Mutating a nanobody against a Bacillota amidohydrolase

The target is an amidohydrolase from Bacillota: MVVYTNADFISLNEENLTYSVLVEDKGKIAYIGYNTPLCYRDAKVVDLEGKAVLPAVNDLIPVDCKDAGCAVLAVGESADFAVLDKNILKDPTASVEAVYLKGRDTSKSRFPFFHI

The starting nanobody, numbered sequentially along its chain, is: QVQLVESGGGLVQPGGSLRLSCAASGFTFSPIAEGWFRQDPGKEREFVAALIFNGRFTAYADSVKGRFTISRDNAKNTLYLQMNNPKPEDTAVYYCARLFLSIRGGRGYQELYWGQGTQVTVSS

Backbone model:
């Protein structure tokens, strides 16, 4: 169970809301909102350093993940997301810094599943 | 072979109007964002306007809000910048750009494509 904070979480939900906290549990999004609920106060915290988060995107190149039009940050969805160096809604030259699949950072680790 | 081609630049009087076009060809996928940037000689490239997530979001630099409008014609695969009430400080080379994000083998990739640029000169 991991709490991700200090980022713009661009949900791409129907309301186009941007949140500030995302909680992952067992590879799925357990919470997304503006403040960490008390029931997660003892969870590991990952500070995303003022960056931005998008749902995983796959419509540009065939990949094993969902189409970009289906990707959303919502409770119950897989914790598959990209971390950008800045908010793409303010600067479209944003770069991908990390990719998480089921809450695991796969872009910087040679063996992402080694910590089971 | 992918290509972005800007056109419609030129000389315009203050308070007039000009429309820039960016024709895209050879792309097999839709960009996550597409937009306009501008650059004066010796300066860094400056953001002007963008459509993001197929136009779900529209962003403008503060310096152009209310004067410039970005739009797209999907049938022609062409991006537009309508420049109303241009000012001498809008004089620059205008570039269109496309941003693609993808995931392959658990890694994120970014590709950013630029056009050749089109000169806009607003007479003083």
């Amino acid at each position: 169970m991991v709490v991700y904070t200090n980022a713009d979480f661009i949900s791409l939900n129907e309301e186009n809301l941007t949140y500030s906290v995302l909680v992952e549990d067992k590879g799925k999004i357990a919470y997304i909102g503006y403040n960490t609920p008390l029931c997660y106060r003892d969870a590991k915290v990952v500070d995303l350093e003022g960056k931005a988060v998008l749902p995983a995107v796959n419509d540009l190149i065939p990949v094993d993940c969902k189409d970009a039009g289906c990707a959303v940050l919502a409770v119950g969805e897989s914790a598959d997301f990209a971390v950008l160096d800045k908010n793409i809604l303010k600067d479209p030259t944003a770069s991908v810094e990390a990719v998480y699949l089921k809450g695991r950072d796969t872009s910087k680790s040679r063996f992402p599943f080694f910590h089971i | 072979q992918v290509q972005l081609v800007e056109s419609g630049g030129g000389l315009v009087q203050p308070g007039g109007s000009l429309r820039l076009s960016c024709a895209a060809s050879g792309f097999t996928f839709s960009p996550i964002a597409e937009g306009w940037f501008r650059q004066d000689p010796g300066k860094e490239r400056e953001f002007v306007a963008a459509l993001i997530f197929n136009g779900r979001f529209t962003a403008y630099a503060d310096s152009v809000k209310g004067r410039f409008t970005i739009s797209r014609d999907n049938a022609k695969n062409t991006l537009y910048l309508q420049m109303n009430n241009p000012k001498p400080e809008d004089t620059a080379v205008y570039y269109c750009a496309r941003l693609f994000l993808s995931i392959r083998g658990g890694r994120g990739y970014q590709e950013l494509y630029w056009g050749q640029g089109t000169q806009v000169t607003v007479s003083s």

All structures and binding effects here are predicted from computer-built interfaces, not measured.

True or false: a candidate with binder mutations Ile52Thr, Phe57Tyr and Arg107Ser would outperform the starting design, the first reference. False, it is predicted to underperform. In CDR2, Ile52 lies against target Ile88 and Leu89, whereas the more polar threonine meets target Leu12 in a different pose. Tyr57 keeps target Asn16 and Leu89 but loses Leu12, and Ser107 in CDR3 gives up only faint contacts. Poorer hydrophobic packing may be responsible, though no single mutation can be blamed.

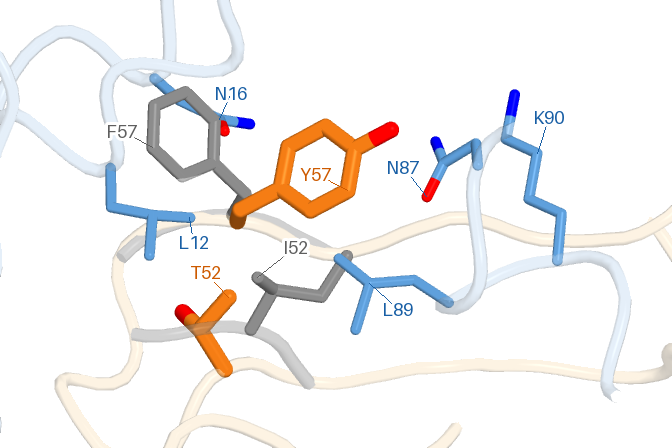
Phe57Tyr and Ile52Thr near target Leu12, Asn16 and Leu89, with the old binder laid onto the new pose, old side chains gray, new ones orange and target residues blue. Here and below, any dashes link polar atoms that lie close in one sampled model; a bond that most other predictions lack is treated as absent in the text.

Does Phe57His make the binder stickier? No, less sticky by prediction. Phe57 spans target Leu12, Asn16 and Leu89, while histidine retains only Leu89. Binder Phe53 picks up target Ile10, but that apparently cannot compensate for a smaller, more polar ring beside the target's leucines.

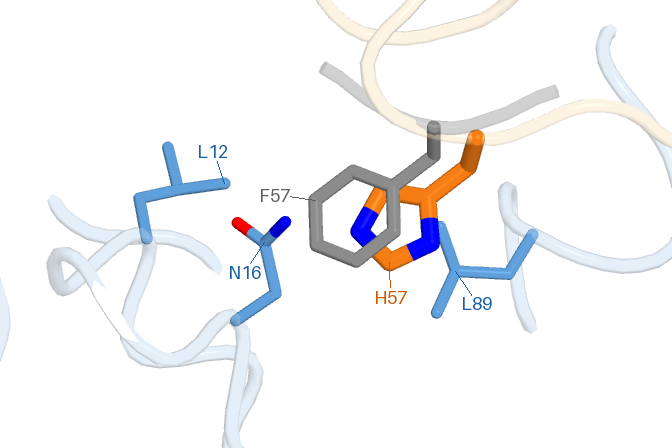
Phe57His beside target Leu12, Asn16 and Leu89.

With Phe53Thr and Ile103Gly, is binding tightened or loosened? Greatly loosened in the model, with no reliable pose. In the reference, Phe53 in CDR2 covers target Leu12, Leu54, Ile88 and Leu89, and Ile103 in CDR3 rests on target Ala56 and Val99. Stripping nonpolar bulk from both loops probably leaves too little to bury these surfaces.

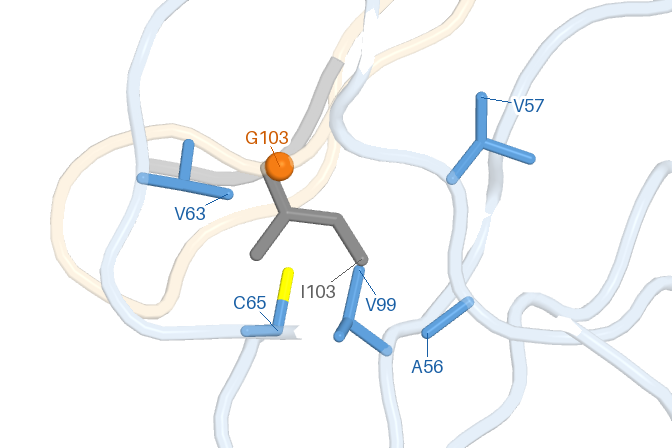
Ile103Gly, laid onto the earlier pose, near target Ala56 and Val99.

Does a candidate with Phe29Ser's polar cousin Phe29Asn, plus Ser102Leu and Gly108Asp, bind more tightly or more loosely than the reference? Far more loosely, according to the prediction, and its placement is uncertain. Phe29 in CDR1 has no steady partner; in CDR3, Ser102 only grazes target Ile61, and Gly108 target Val96 and Val99. These contacts explain little, though a charged aspartate may be unwelcome beside valines.

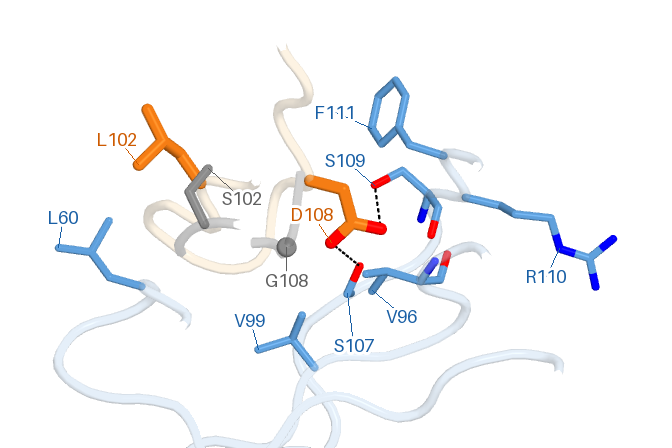
Gly108Asp and Ser102Leu near target Leu60, Val96 and Val99.

Is binding gained or reduced with Ile52Val and Arg107Gln? Gained, in the prediction, and this candidate becomes the reference. Valine preserves the packing against target Ile88 and Leu89 with a smaller side chain. Where arginine only brushes target Val99 and Ser107, the neutral glutamine hydrogen-bonds to that serine's backbone. Binder Asn54 also settles against target Asp64. The added contacts plausibly help, but the two mutations cannot be judged separately.

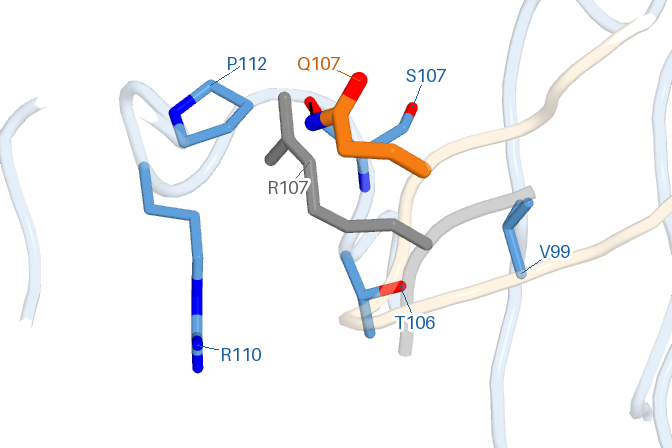
Arg107Gln near target Val99, Thr106 and Ser107.

Does Ile32Val disrupt association with the target? No, predicted association is promoted, and the mutation joins the reference. This CDR1 position touches target Ile88 before and after, so the contacts do not explain the gain. Valine keeps isoleucine's branch next to the backbone and is one carbon smaller, which may suit a tight space.

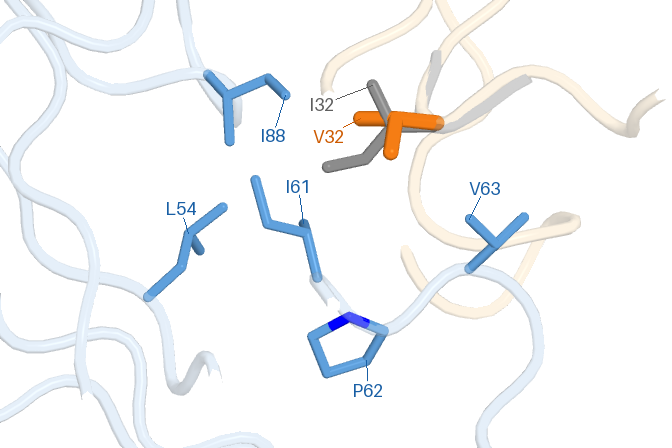
Ile32Val among target Leu54, Val63 and Ile88.

True or false: adding Val52Phe and Gly106Val would outperform the reference. False, the candidate is predicted to fall far short. Phe52 still reaches target Ile88 and Leu89, but the pose shifts, separating binder Phe37, Ala50 and Phe53 from target Thr93, Pro92 and Ile88, respectively. In CDR3, Gly106's backbone hydrogen bond to target Thr106 gives way to a valine skimming target Lys108. The extra bulk may unseat the binder, despite a new contact between its Phe29 and target Leu60.

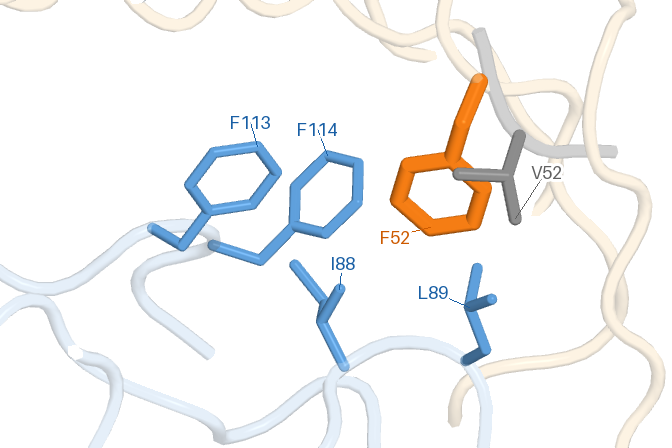
Val52Phe beside target Ile88 and Leu89.

Do Val32Pro, Val52Ile and Gln110Lys make the binder stickier? No, it is computed to be far less sticky, with no dependable pose. In the reference, both valines meet target Ile88, and Gln110 in CDR3 hydrogen-bonds to the backbone of target Thr93 and Ala94. Isoleucine at 52 is accommodated in the starting design. Proline, which restricts the backbone and lacks an amide hydrogen, is a plausible but unproven cause.

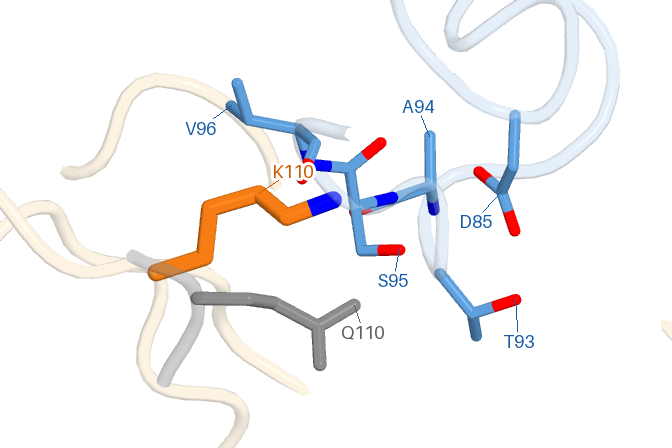
Gln110Lys, laid onto the earlier pose, near target Thr93, Ala94 and Ser95.

With Asn54Gln, Phe57Leu and Gly106Glu, is binding tightened or loosened? Much loosened, by the look of the model, which cannot place the binder with confidence. The mutations alter Asn54, hydrogen-bonded to target Asp64; Phe57, lying over target Leu12, Asn16 and Leu89; and Gly106, bonded through its backbone to target Thr106. A longer amide, a missing ring or a less flexible backbone could each spoil the fit.

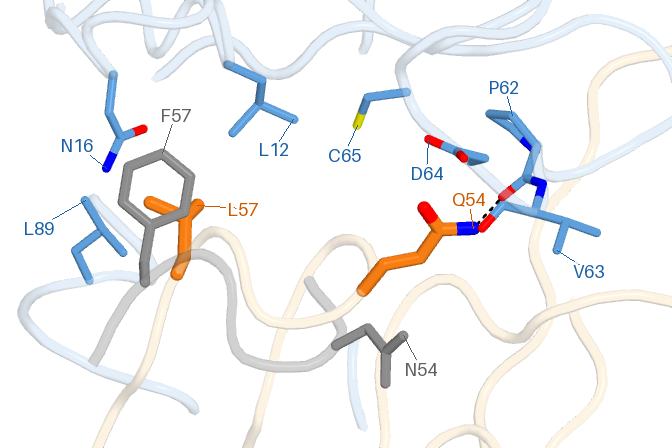
Phe57Leu and Asn54Gln near target Leu12, Asn16, Asp64 and Leu89.

Does the Phe100Tyr candidate bind more tightly or more loosely than the reference? Far more loosely, the prediction says. Neither ring at this CDR3 position makes steady contact with the target, so the contacts offer no explanation. The added hydroxyl might disturb the loop's own conformation.

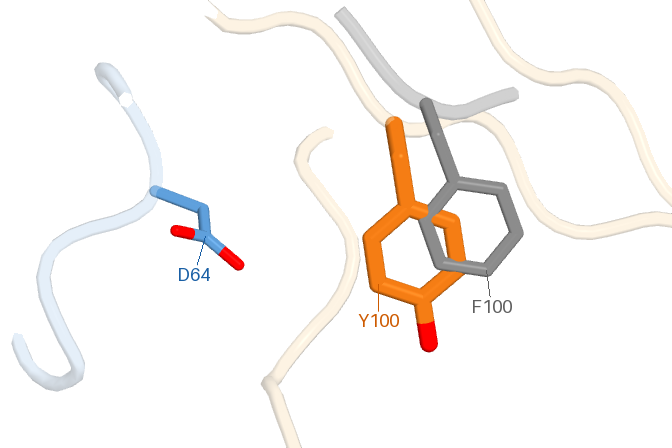
Phe100Tyr with target Asp64.

Is binding gained or reduced with Phe53Gly, Asn54His and Arg56Trp? Predicted binding is sharply reduced, and no trustworthy pose emerges. Glycine removes the ring covering the target's hydrophobic cluster, and histidine replaces the partner of target Asp64. Arg56 hydrogen-bonds to target Asn16 and the backbone of target Leu12 and Asn13, a network tryptophan is unlikely to reproduce. Any of these CDR2 changes could be costly.

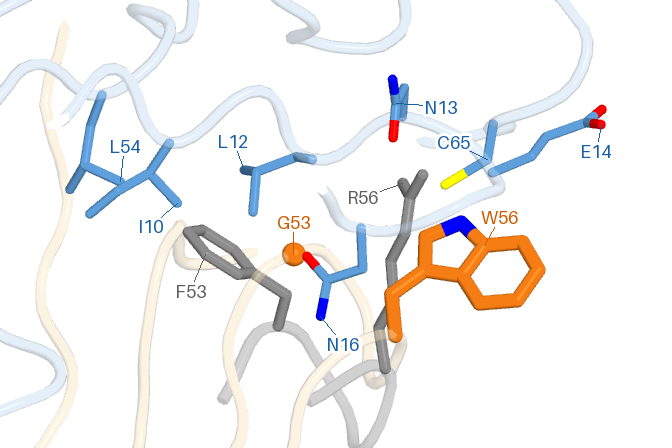
Arg56Trp and Phe53Gly near target Leu12, Asn13, Asn16 and Leu54.

Do Phe29Ser, Leu99Ile and Gln110Lys disrupt association? No, modelled association is promoted, and all three enter the reference. Position 29 stays free of steady contact. In CDR3, Ile99 keeps target Pro92 and trades Ile88 for Thr93. Lys110, a flexible hydrogen-bond donor, retains the bond to target Thr93's backbone, loses the one to Ala94 and adds one to Ser95. Elsewhere, binder Leu101 exchanges target Leu84 for Ile61, while binder Phe37 and Leu112 lose target Pro92 and Thr93, respectively. Credit cannot be divided, but lysine is evidently tolerated here, which strengthens the earlier suspicion of Val32Pro.

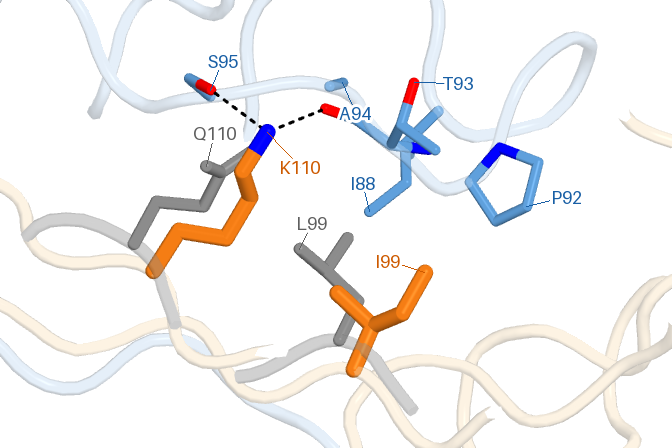
Gln110Lys and Leu99Ile near target Pro92, Thr93 and Ser95.

True or false: the Ile99Arg candidate would outperform the reference. False, it is expected to underperform badly, and its pose is unresolved. Ile99 sits against target Pro92 and Thr93. A long, charged arginine is probably hard to fit and costly to shield from water in that spot.

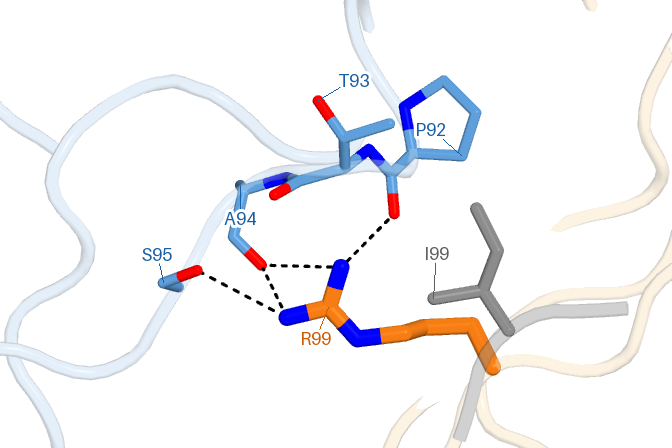
Ile99Arg beside target Pro92 and Thr93.

Do Val32Phe and Gln107Asn make the binder stickier? No, far less sticky in the model. The binder adopts a different pose, with Phe32 against target Leu54 instead of Ile88. Gln107, by now only brushing target Val99 and Ser107, becomes an asparagine grazing target Phe111. The ring may be too large for valine's place, although the shorter amide could contribute.

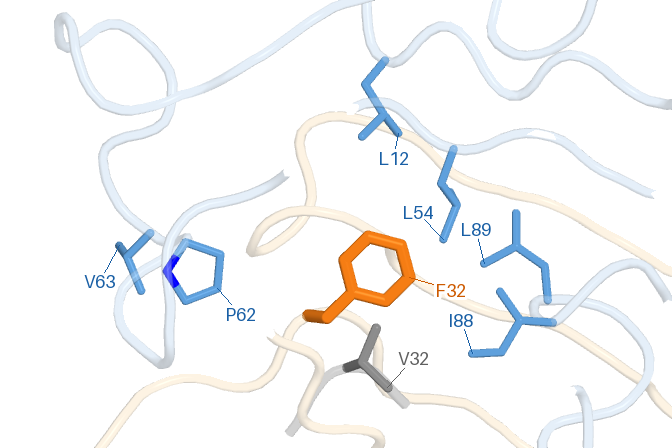
Val32Phe among target Leu54, Val63 and Ile88.

With Val32Met, Asn54Trp and Gly105Val, is binding tightened or loosened? Greatly loosened, by prediction. Met32 still meets target Ile88, and Trp54 spreads across target Pro62 through Cys65 but lacks the hydrogen bond to Asp64. Val105 in CDR3 loses glycine's light touch on target Asp59 and Phe113, and binder Ile99 and Leu101 part from target Thr93 and Ile61, respectively. Broader contact at one position seemingly fails to repay the losses.

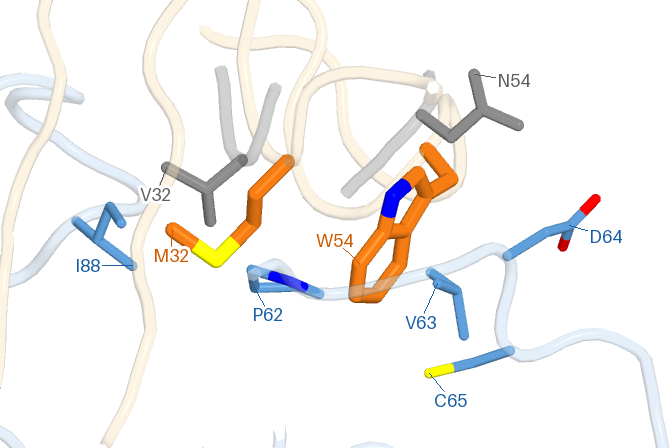
Asn54Trp and Val32Met near target Pro62 through Cys65 and Ile88.

Does a candidate with Phe53Tyr, Gly105Ala and Gly108Met bind more tightly or more loosely? Its computed binding is much looser, with no convincing pose. Tyrosine brings a hydroxyl to a ring surrounded by target leucines and Ile88, where it may lack a partner. The two CDR3 glycines only skim the target, but may provide flexibility or clearance. Either explanation could apply.

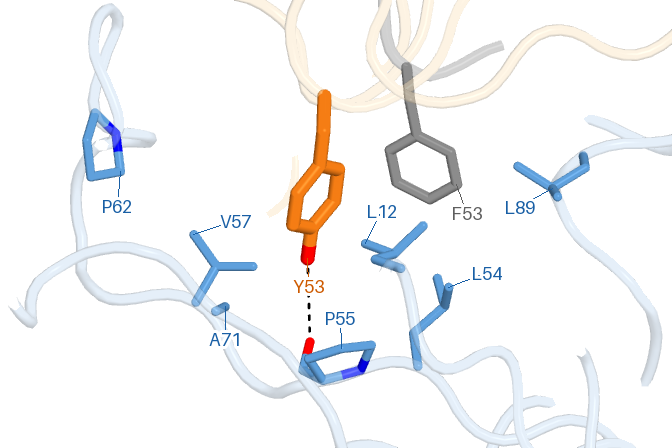
Phe53Tyr among target Leu12, Leu54 and Leu89.

Is binding gained or reduced with Val32Ile and Ile99Leu, which restore two starting residues? Reduced, in the prediction. Ile32 still contacts target Ile88, while Leu99 keeps target Thr93 and swaps Pro92 for Ile88. Binder Leu101 moves from target Ile61 back to Leu84. The result agrees with the earlier advantage of Val32, so it does not establish that leucine is worse at 99.

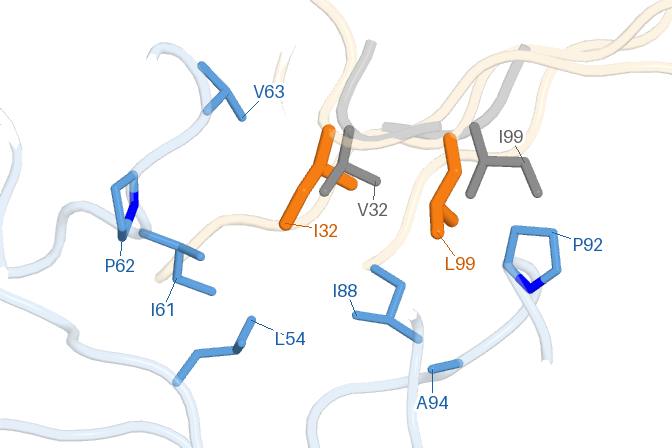
Ile99Leu and Val32Ile near target Ile61, Ile88 and Pro92.

Does Val32Leu disrupt association? Yes, predicted association is severely disrupted. Leucine keeps the contact with target Ile88, and binder Ile103 gains target Ala56, but binder Asn54 loses its hydrogen bond to target Asp64. Since isoleucine carries a milder penalty at the same size, both bulk and branching probably matter here.

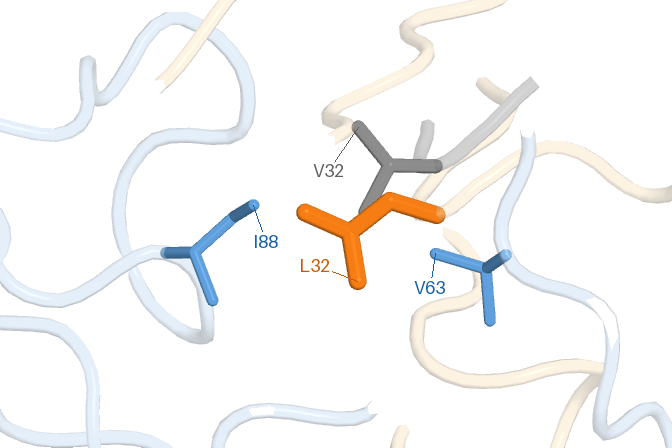
Val32Leu beside target Val63 and Ile88.

True or false: a candidate with Arg56Leu and Ile99Val would outperform the reference. False, it is predicted to do far worse and cannot be placed reliably. Leucine's side chain cannot make arginine's hydrogen bonds to target Leu12, Asn13 and Asn16, and valine offers less reach toward target Pro92 and Thr93. Losing the polar network seems the likelier cause, though neither mutation is tested alone.

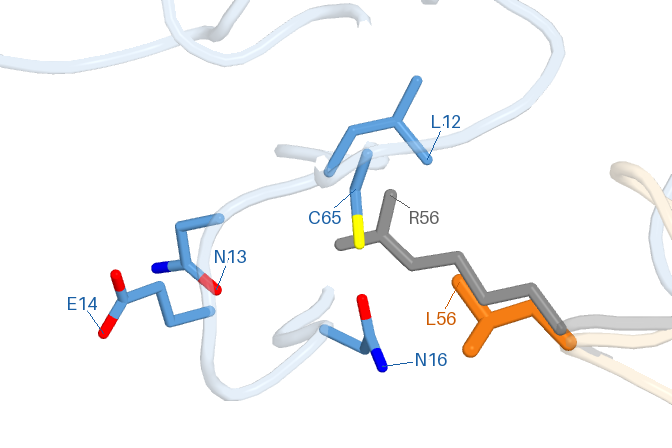
Arg56Leu near target Leu12, Asn13 and Asn16.

The best design, predicted to bind far better than the start, carries Phe29Ser, Ile32Val, Ile52Val, Leu99Ile, Arg107Gln and Gln110Lys: QVQLVESGGGLVQPGGSLRLSCAASGFTSSPVAEGWFRQDPGKEREFVAALVFNGRFTAYADSVKGRFTISRDNAKNTLYLQMNNPKPEDTAVYYCARIFLSIRGGQGYKELYWGQGTQVTVSS

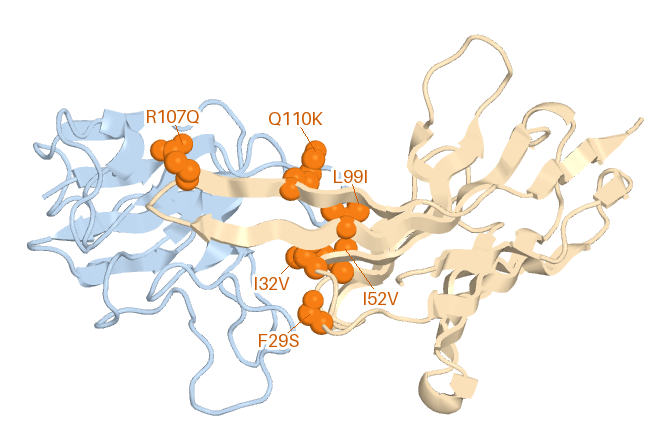
The final complex, with the target pale blue, the binder pale orange and side chains that differ from the start as orange spheres.

The predictions favor a binder that covers target Leu12, Leu54, Ile88 and Leu89 with closely fitted nonpolar side chains: valine at 32, a compact aliphatic residue at 52, and phenylalanine at 53 and 57. Binder Ile99, with Phe37, Phe47 and Ala50, covers target Pro92 and Thr93, while binder Leu101 and Ile103 reach target Ile61, Val96 and Val99. Hydrogen bonds complete the interface, from binder Asn54 to target Asp64, Arg56 to the target loop around Asn13, Gly106 to target Thr106, and Lys110 to target Thr93 and Ser95.

Single mutations argue against isoleucine or leucine at binder position 32, histidine at 57, arginine at 99 and tyrosine at 100. With less certainty, because the mutations come in groups, the predictions also disfavor replacing binder Phe53, Asn54 or Arg56, or adding side chains to the CDR3 glycines at 105, 106 and 108.